Client: The target is CutA1, a divalent ion tolerance protein from Digenea, possibly just one domain: MDSTSILFVLCILGLYHNLFKGSVSSMHSIAYVTCPNETVANKIASLLVTSKLAACVNIIPSIQSIYTWNGKVEKDSELLLLIKTQTSLMERVIETVKSNHPYECPEVIATEIKSGYPGYLQWITDSTSN

My starting nanobody, numbered sequentially rather than by an antibody scheme, is: QVQLQESGGGLVQAGGSLRLSCAASGRLSDFKILGWYRQAPGKERELVATIVSTGTTYYADSVRGRFTIARDNAKNTVYLQMNSLNPEDTAVYYCNAVKAGPNPHDAEFYWGQGTQVTVSS

In silico complex, binder last:
């Protein structure tokens, strides 16, 4: 393959890569956090909101967490936090949750908001901006 | 076994101040979260303040700006400085310590016996 052919192939691959890159990263994300009780859930939610690390935290009561530990199925009653914030703040959200959570390995996972009402998405930005 | 003992409670007039202390039998540095709770007669126990190992604090809205939590690892003691007290602060105050359990998705909670704080009008 000569230099002209190699350059052409690299240009095509570059264009192809850009066309098939995933969608643009969302500016807004939801994080999911499980909490062992209402006190922990309210504390973490309040910390995130008052620190402007989250626009809103929904607290979903009465979830059941099922997993294996030491070869046995564990069933825990917990709460679930839905944390709405800017994607750029997620590392700080994760660290804040980790530091203030009683578990050694707390569940703190997130996903990007692919679409939403623009007015609400802007409100997330406004609520988490100095 | 970790044992926590509160002290410094008592009777104080509204507007006054108290400092609560909680001495631990183990090392405070072994706990991820230290805190104070309170329980007024006929009410549920509520969280007042926490301090995590990195020094970040949390305060309930009812006490923010009036109460300060601090830890002294060298003295194995956690403190609650309570200023501008009002009758609504009357309660038994409990020291709490949180340690990770053997299961990384679980935790151990340790409690003191409590100290009475009474704020007269």
């Amino acid at each position: 393959m000569d230099s002209t052919s190699i350059l052409f192939v690299l240009c095509i691959l570059g264009l192809y890569h850009n066309l098939f890159k995933g969608s643009v990263s969302s500016m807004h994300s939801i994080a999911y956090v499980t909490c062992p009780n209402e006190t922990v859930a309210n504390k973490i939610a309040s910390l995130l909101v008052t620190s402007k690390l989250a626009a809103c935290v929904n607290i979903i009561p009465s979830i059941q967490s099922i997993y294996t530990w030491n070869g046995k199925v564990e069933k825990d009653s917990e709460l679930l936090l839905l944390i709405k914030t800017q994607t750029s703040l997620m590392e700080r959200v994760i660290e804040t949750v980790k530091s203030n959570h009683p578990y050694e390995c707390p569940e703190v996972i997130a996903t990007e908001i692919k679409s939403g009402y623009p007015g609400y998405l802007q409100w997330i930005t406004d609520s988490t901006s100095n | 076994q970790v044992q926590l003992q509160e002290s410094g409670g008592g009777l104080v007039q509204a507007g006054g101040s108290l400092r609560l202390s909680c001495a631990a039998s183990g090392r405070l540095s072994d706990f991820k979260i230290l805190g104070w709770y309170r329980q007024a007669p006929g009410k549920e126990r509520e969280l007042v303040a926490t301090i995590v190992s990195t020094g970040t604090t949390y305060y309930a809205d009812s006490v923010r700006g009036r109460f300060t939590i601090a830890r002294d690892n060298a003295k194995n003691t956690v403190y609650l400085q309570m200023n501008s007290l009002n009758p609504e602060d009357t309660a038994v105050y409990y020291c709490n310590a949180v340690k990770a359990g053997p299961n990384p998705h679980d935790a151990e909670f340790y409690w003191g016996q409590g100290t009475q704080v009474t704020v007269s009008s």

Where is the site?

Consultant: It spans the target's helical residues around Lys43 and Asn100, its loop from His101 to Glu104, and strands carrying Tyr67 and Trp69. None of these binders has been made or assayed; structures and outcomes alike are computed.

Client: The starting design is our baseline. Would swapping Lys32Ile + His105Ile leave binding unaffected?

Consultant: No, predicted binding drops sharply, with no reliable pose. Lys32 in CDR1 hydrogen-bonds to the target backbone at Lys98, His101 and Tyr103, and His105 in CDR3 does so at Cys105. Isoleucine's side chain cannot make such bonds, though neither swap can be blamed individually.

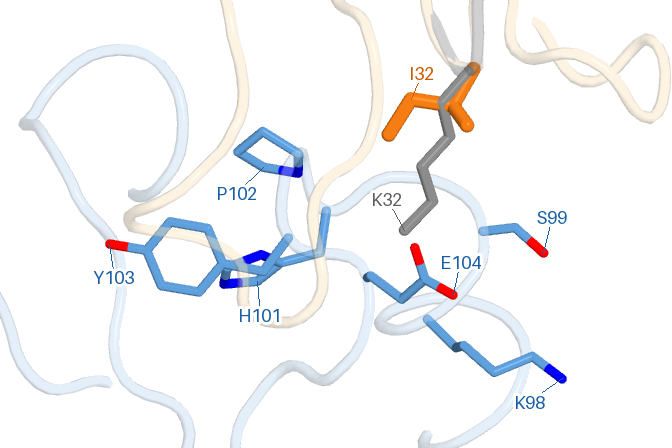
Lys32Ile overlaid on the baseline pose near target Lys98, His101 and Tyr103, with the old side chain gray, the new orange and target residues blue. Dashes in these pictures mark polar contacts in a single prediction; the discussion ignores those that don't recur across predictions.

Client: I claim Tyr58Leu binds better than the baseline. Agree?

Consultant: Disagree; it is predicted to bind far worse. Tyr58 in CDR2 rests against target Lys43 and Leu47, and the variant finds no dependable placement. Leucine probably cannot replace the ring's broad surface.

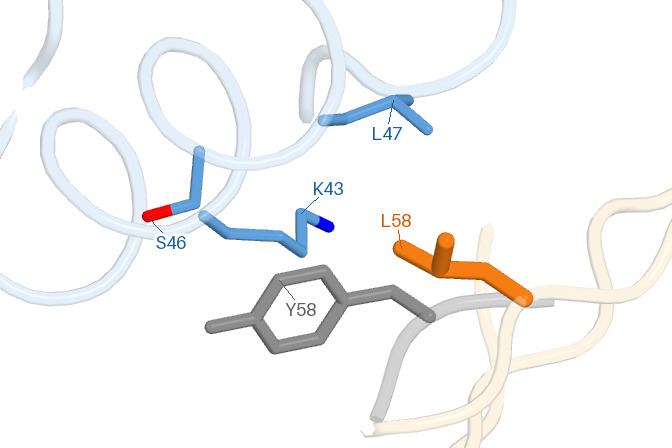
Tyr58Leu beside target Lys43, Ser46 and Leu47.

Client: Is Ile33Leu positive, negative or null for affinity?

Consultant: Strongly negative, by prediction. Ile33 in CDR1 fits against target Asn100 and His101; with leucine, the pose becomes uncertain. The two are isomers, so shape likely matters more than greasiness here.

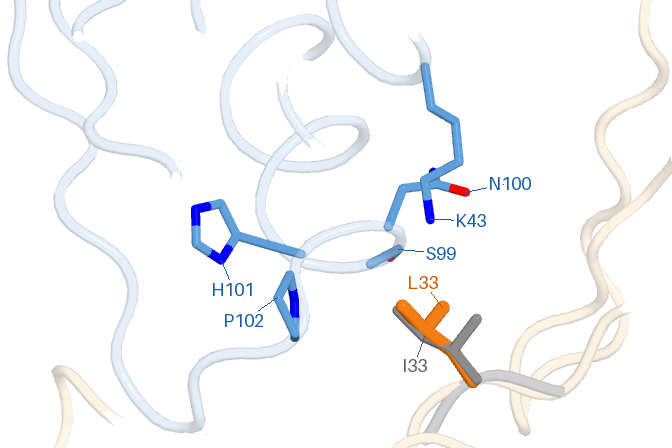
Ile33Leu near target Asn100, His101 and Pro102.

Client: Does Phe109Pro diminish binding?

Consultant: Yes, greatly, in the prediction. Phe109 in CDR3 leans on target Pro102, and no convincing complex forms after the swap. Proline removes the aromatic ring and constrains the backbone; either could be responsible.

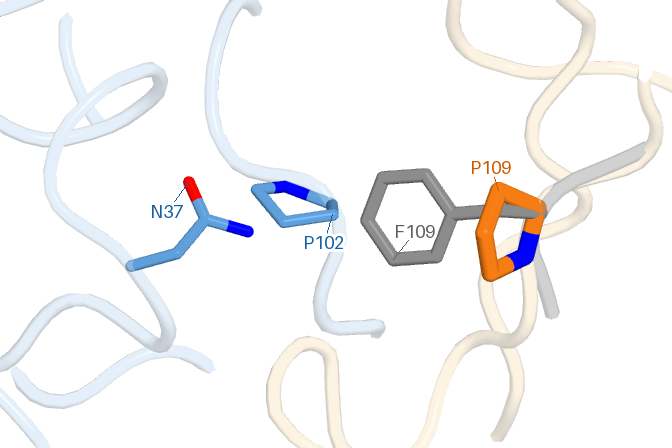
Phe109Pro overlaid on the baseline pose near target Asn37 and Pro102.

Client: True or false: Pro102Gly in the binder would outperform the baseline.

Consultant: False, it is expected to underperform. Either residue only grazes target Trp69, but further along CDR3, Pro104 and His105 lose hydrogen bonds to the target backbone at Glu104 and Cys105. His105 gains one to target Tyr103. The proline probably helps by shaping the loop.

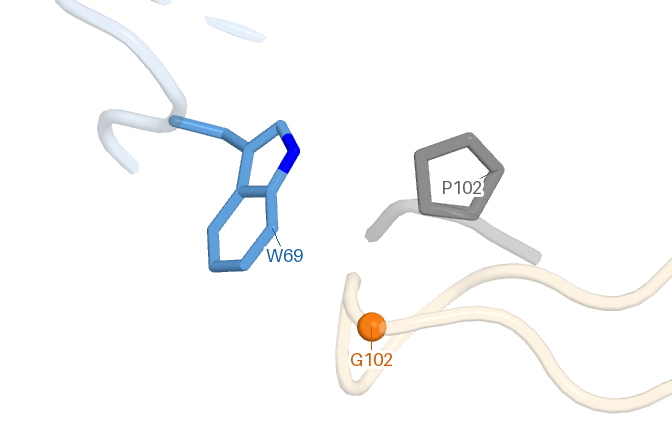
Pro102Gly near target Trp69, with the old binder overlaid on the new pose.

Client: Would Pro104Trp leave binding unaffected?

Consultant: No, computed binding falls steeply. CDR3's Pro104 nestles against target Trp69 and Glu104 and makes backbone hydrogen bonds with target Glu104 and Cys105. Tryptophan yields no trustworthy pose, perhaps because it adds bulk and frees the backbone.

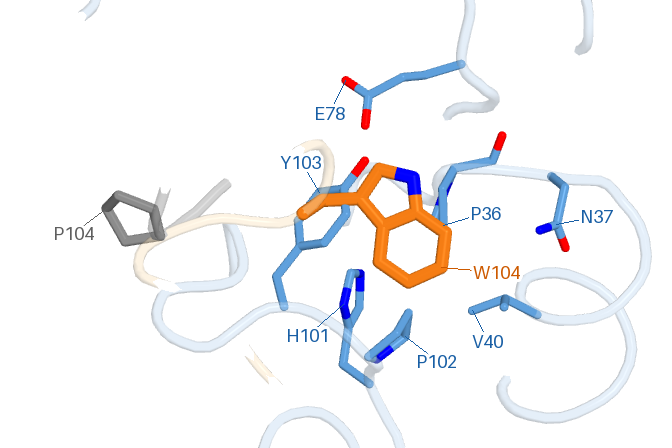
Pro104Trp overlaid on the baseline pose, with target His101, Pro102 and Tyr103.

Client: Suppose I say Asp106Met is a better binder.

Consultant: I disagree; it is modelled as much worse, with no settled pose. Asp106 in CDR3 only brushes target Pro102 and Tyr103, so its contacts don't explain this.

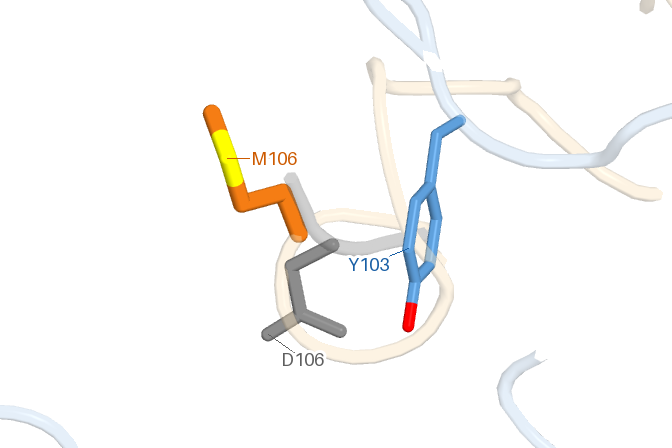
Asp106Met overlaid on the baseline pose near target Tyr103.

Client: How do you rate Ala100Pro?

Consultant: Positive for predicted affinity, making it the new baseline. CDR3's Ala100 touches target Glu104; proline keeps that and adds target Tyr103, while binder Ile33 gains target Pro102. The ring plausibly both fills space and steadies the loop.

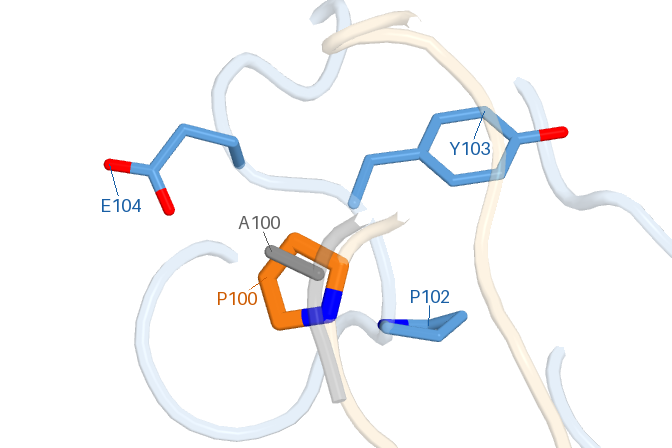
Ala100Pro against target Pro102, Tyr103 and Glu104.

Client: Is binding diminished by Asn103Arg?

Consultant: No, the prediction has it enhanced, so this swap also joins the baseline. CDR3's Asn103 hydrogen-bonds to target Tyr67 and touches Trp69. Arginine gives up that bond, stays against Trp69 and forms salt bridges with target Glu74 and Asp76. Binder Pro104 loses its backbone bonds but meets target Tyr67, and binder His105 bonds to target Glu78. Pairing with the acidic patch seems to outweigh the losses.

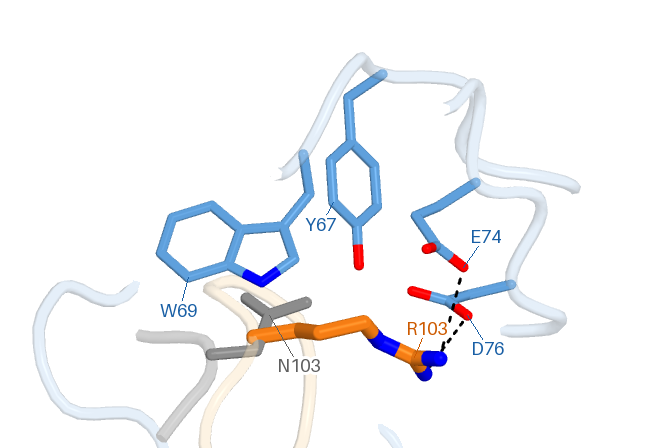
Asn103Arg among target Tyr67, Trp69, Glu74 and Asp76.

Client: True or false: Pro100Gly would beat that baseline.

Consultant: False, it is predicted to fall far short. Binder Pro100 lies against target Tyr103 and Glu104, whereas glycine leaves the complex ill-defined. It offers no side chain and probably loosens CDR3.

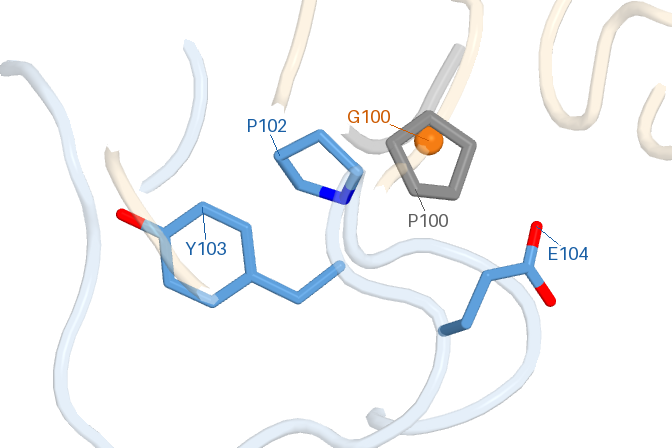
Pro100Gly near target Pro102, Tyr103 and Glu104.

Client: Would going back with Pro100Ala leave binding unchanged?

Consultant: No, predicted binding drops. Alanine keeps target Glu104 but loses Tyr103. The order of proline, then alanine, then glycine fits a preference for both contact and rigidity.

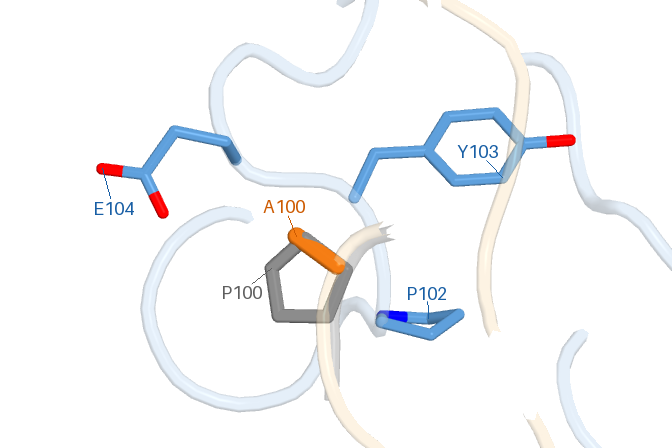
Pro100Ala near target Pro102, Tyr103 and Glu104.

Client: My claim this round is that Ile33Val + Pro104Leu binds better.

Consultant: Disagree; it is computed to bind worse. Binder position 33 trades target His101 and Pro102 for Asn100, while leucine at 104 keeps target Tyr67 and Trp69. Elsewhere, binder Leu47 leaves target Thr39 and binder Tyr58 leaves target Lys43, both finding other partners. The nanobody appears to shift, but the swaps' effects can't be separated.

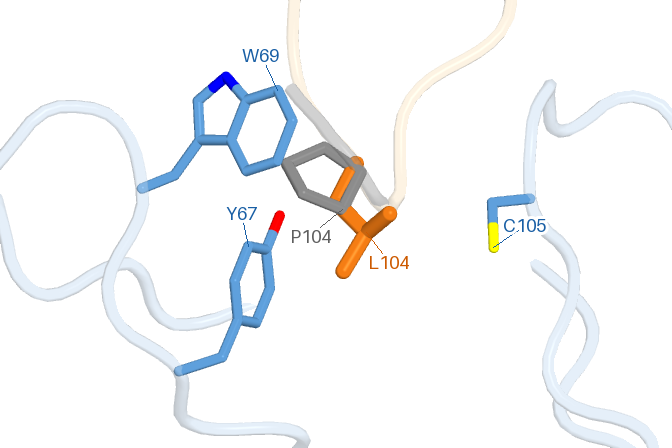
Pro104Leu beside target Tyr67, Trp69 and Cys105.

Client: Positive, negative or null for Arg103Lys?

Consultant: Null, most likely, going by the prediction, so arginine stays. Lysine keeps the contact with target Trp69 and the salt bridges to Glu74 and Asp76. A long, positive side chain seems to be what counts.

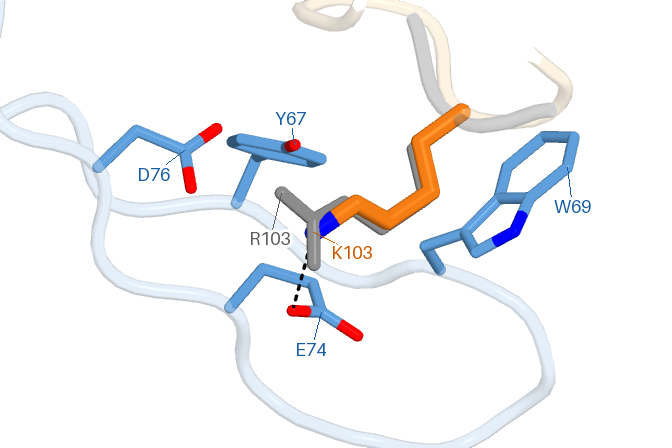
Arg103Lys near target Trp69, Glu74 and Asp76.

Client: Does Val52Trp weaken binding?

Consultant: Yes, severely, as modelled. Val52 in CDR2 sits against target Ser99 and Asn100, and tryptophan gives no credible pose. Its double ring probably lacks room against that helix.

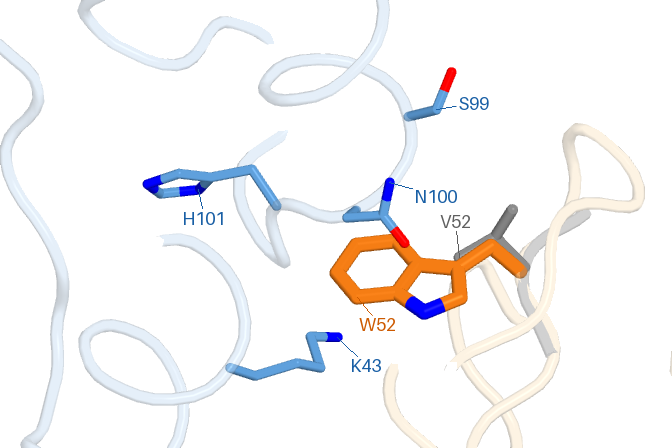
Val52Trp overlaid on the baseline pose near target Ser99, Asn100 and His101.

Client: True or false: Asp106Ile would outperform the baseline.

Consultant: False, the two roughly tie in the prediction, and aspartate stays. A faint touch on target Tyr103 gives way to contact with target Asp76. Elsewhere gains and losses mix: for example, binder Pro102 gains a backbone hydrogen bond to target Trp69, while binder Val98 loses target Pro102. So the charge at 106 seems dispensable here, and methionine's result, on an earlier baseline, remains unexplained.

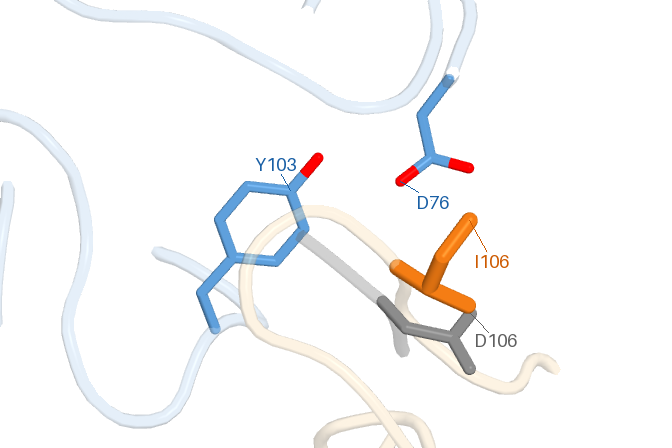
Asp106Ile near target Asp76 and Tyr103.

Client: Would Thr56Ser + Phe109Tyr leave binding unaffected?

Consultant: No, predicted binding rises, and both swaps enter the baseline. Neither residue at CDR2 position 56 holds a lasting target contact. Phe109 by now only skims target Asn37 and Val40; tyrosine also skims Pro36 and Pro102, while binder Ala107 loses target Tyr103. These light contacts don't clearly explain the gain, and neither swap can be credited alone.

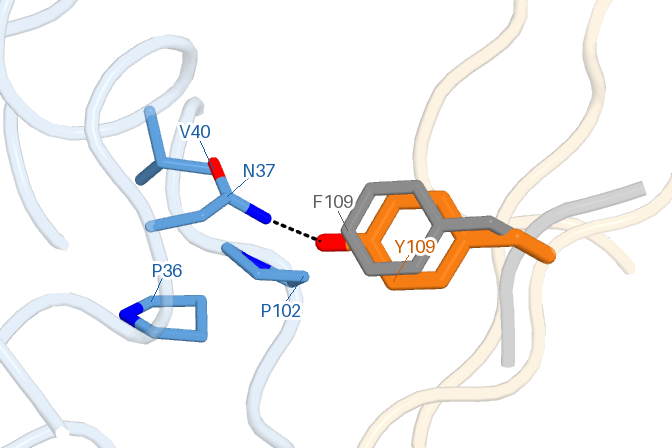
Phe109Tyr near target Pro36, Asn37, Val40 and Pro102.

Client: Which design is best overall?

Consultant: The one carrying Thr56Ser + Ala100Pro + Asn103Arg + Phe109Tyr. It is predicted to bind far better than the start, with a confidently modelled interface: QVQLQESGGGLVQAGGSLRLSCAASGRLSDFKILGWYRQAPGKERELVATIVSTGSTYYADSVRGRFTIARDNAKNTVYLQMNSLNPEDTAVYYCNAVKPGPRPHDAEYYWGQGTQVTVSS

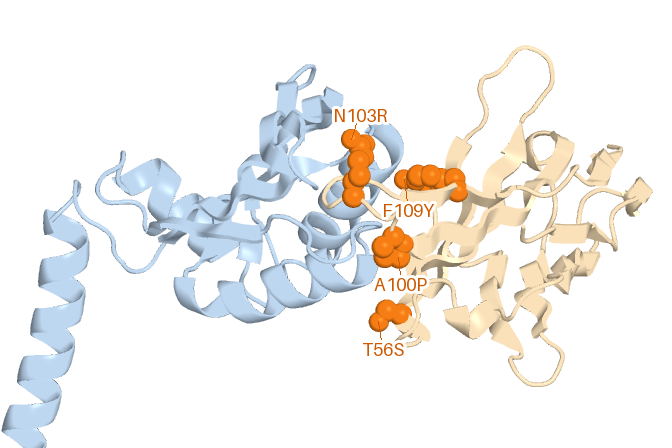
The final complex, with the target pale blue, the binder pale orange and the side chains that differ from the start as orange spheres.

Client: What does this target want from a binder?

Consultant: In CDR3, the predictions favor proline at 100 against target Tyr103 and Glu104, and arginine or lysine at 103 reaching target Glu74 and Asp76. They favor keeping the binder's Pro102 and Pro104, the latter against target Tyr67 and Trp69, and an aromatic ring at 109. Binder Lys32 and His105 supply hydrogen bonds, though their importance is probed only jointly.

Along the target's helices, the predictions favor the binder's existing Ile33, compact Val52 and aromatic Tyr58; its framework Tyr37 and Leu47 also make contact but are never varied. The binder changes to avoid are glycine at 100 or 102, tryptophan at 52 or 104, leucine at 33 or 58, methionine at 106 and proline at 109.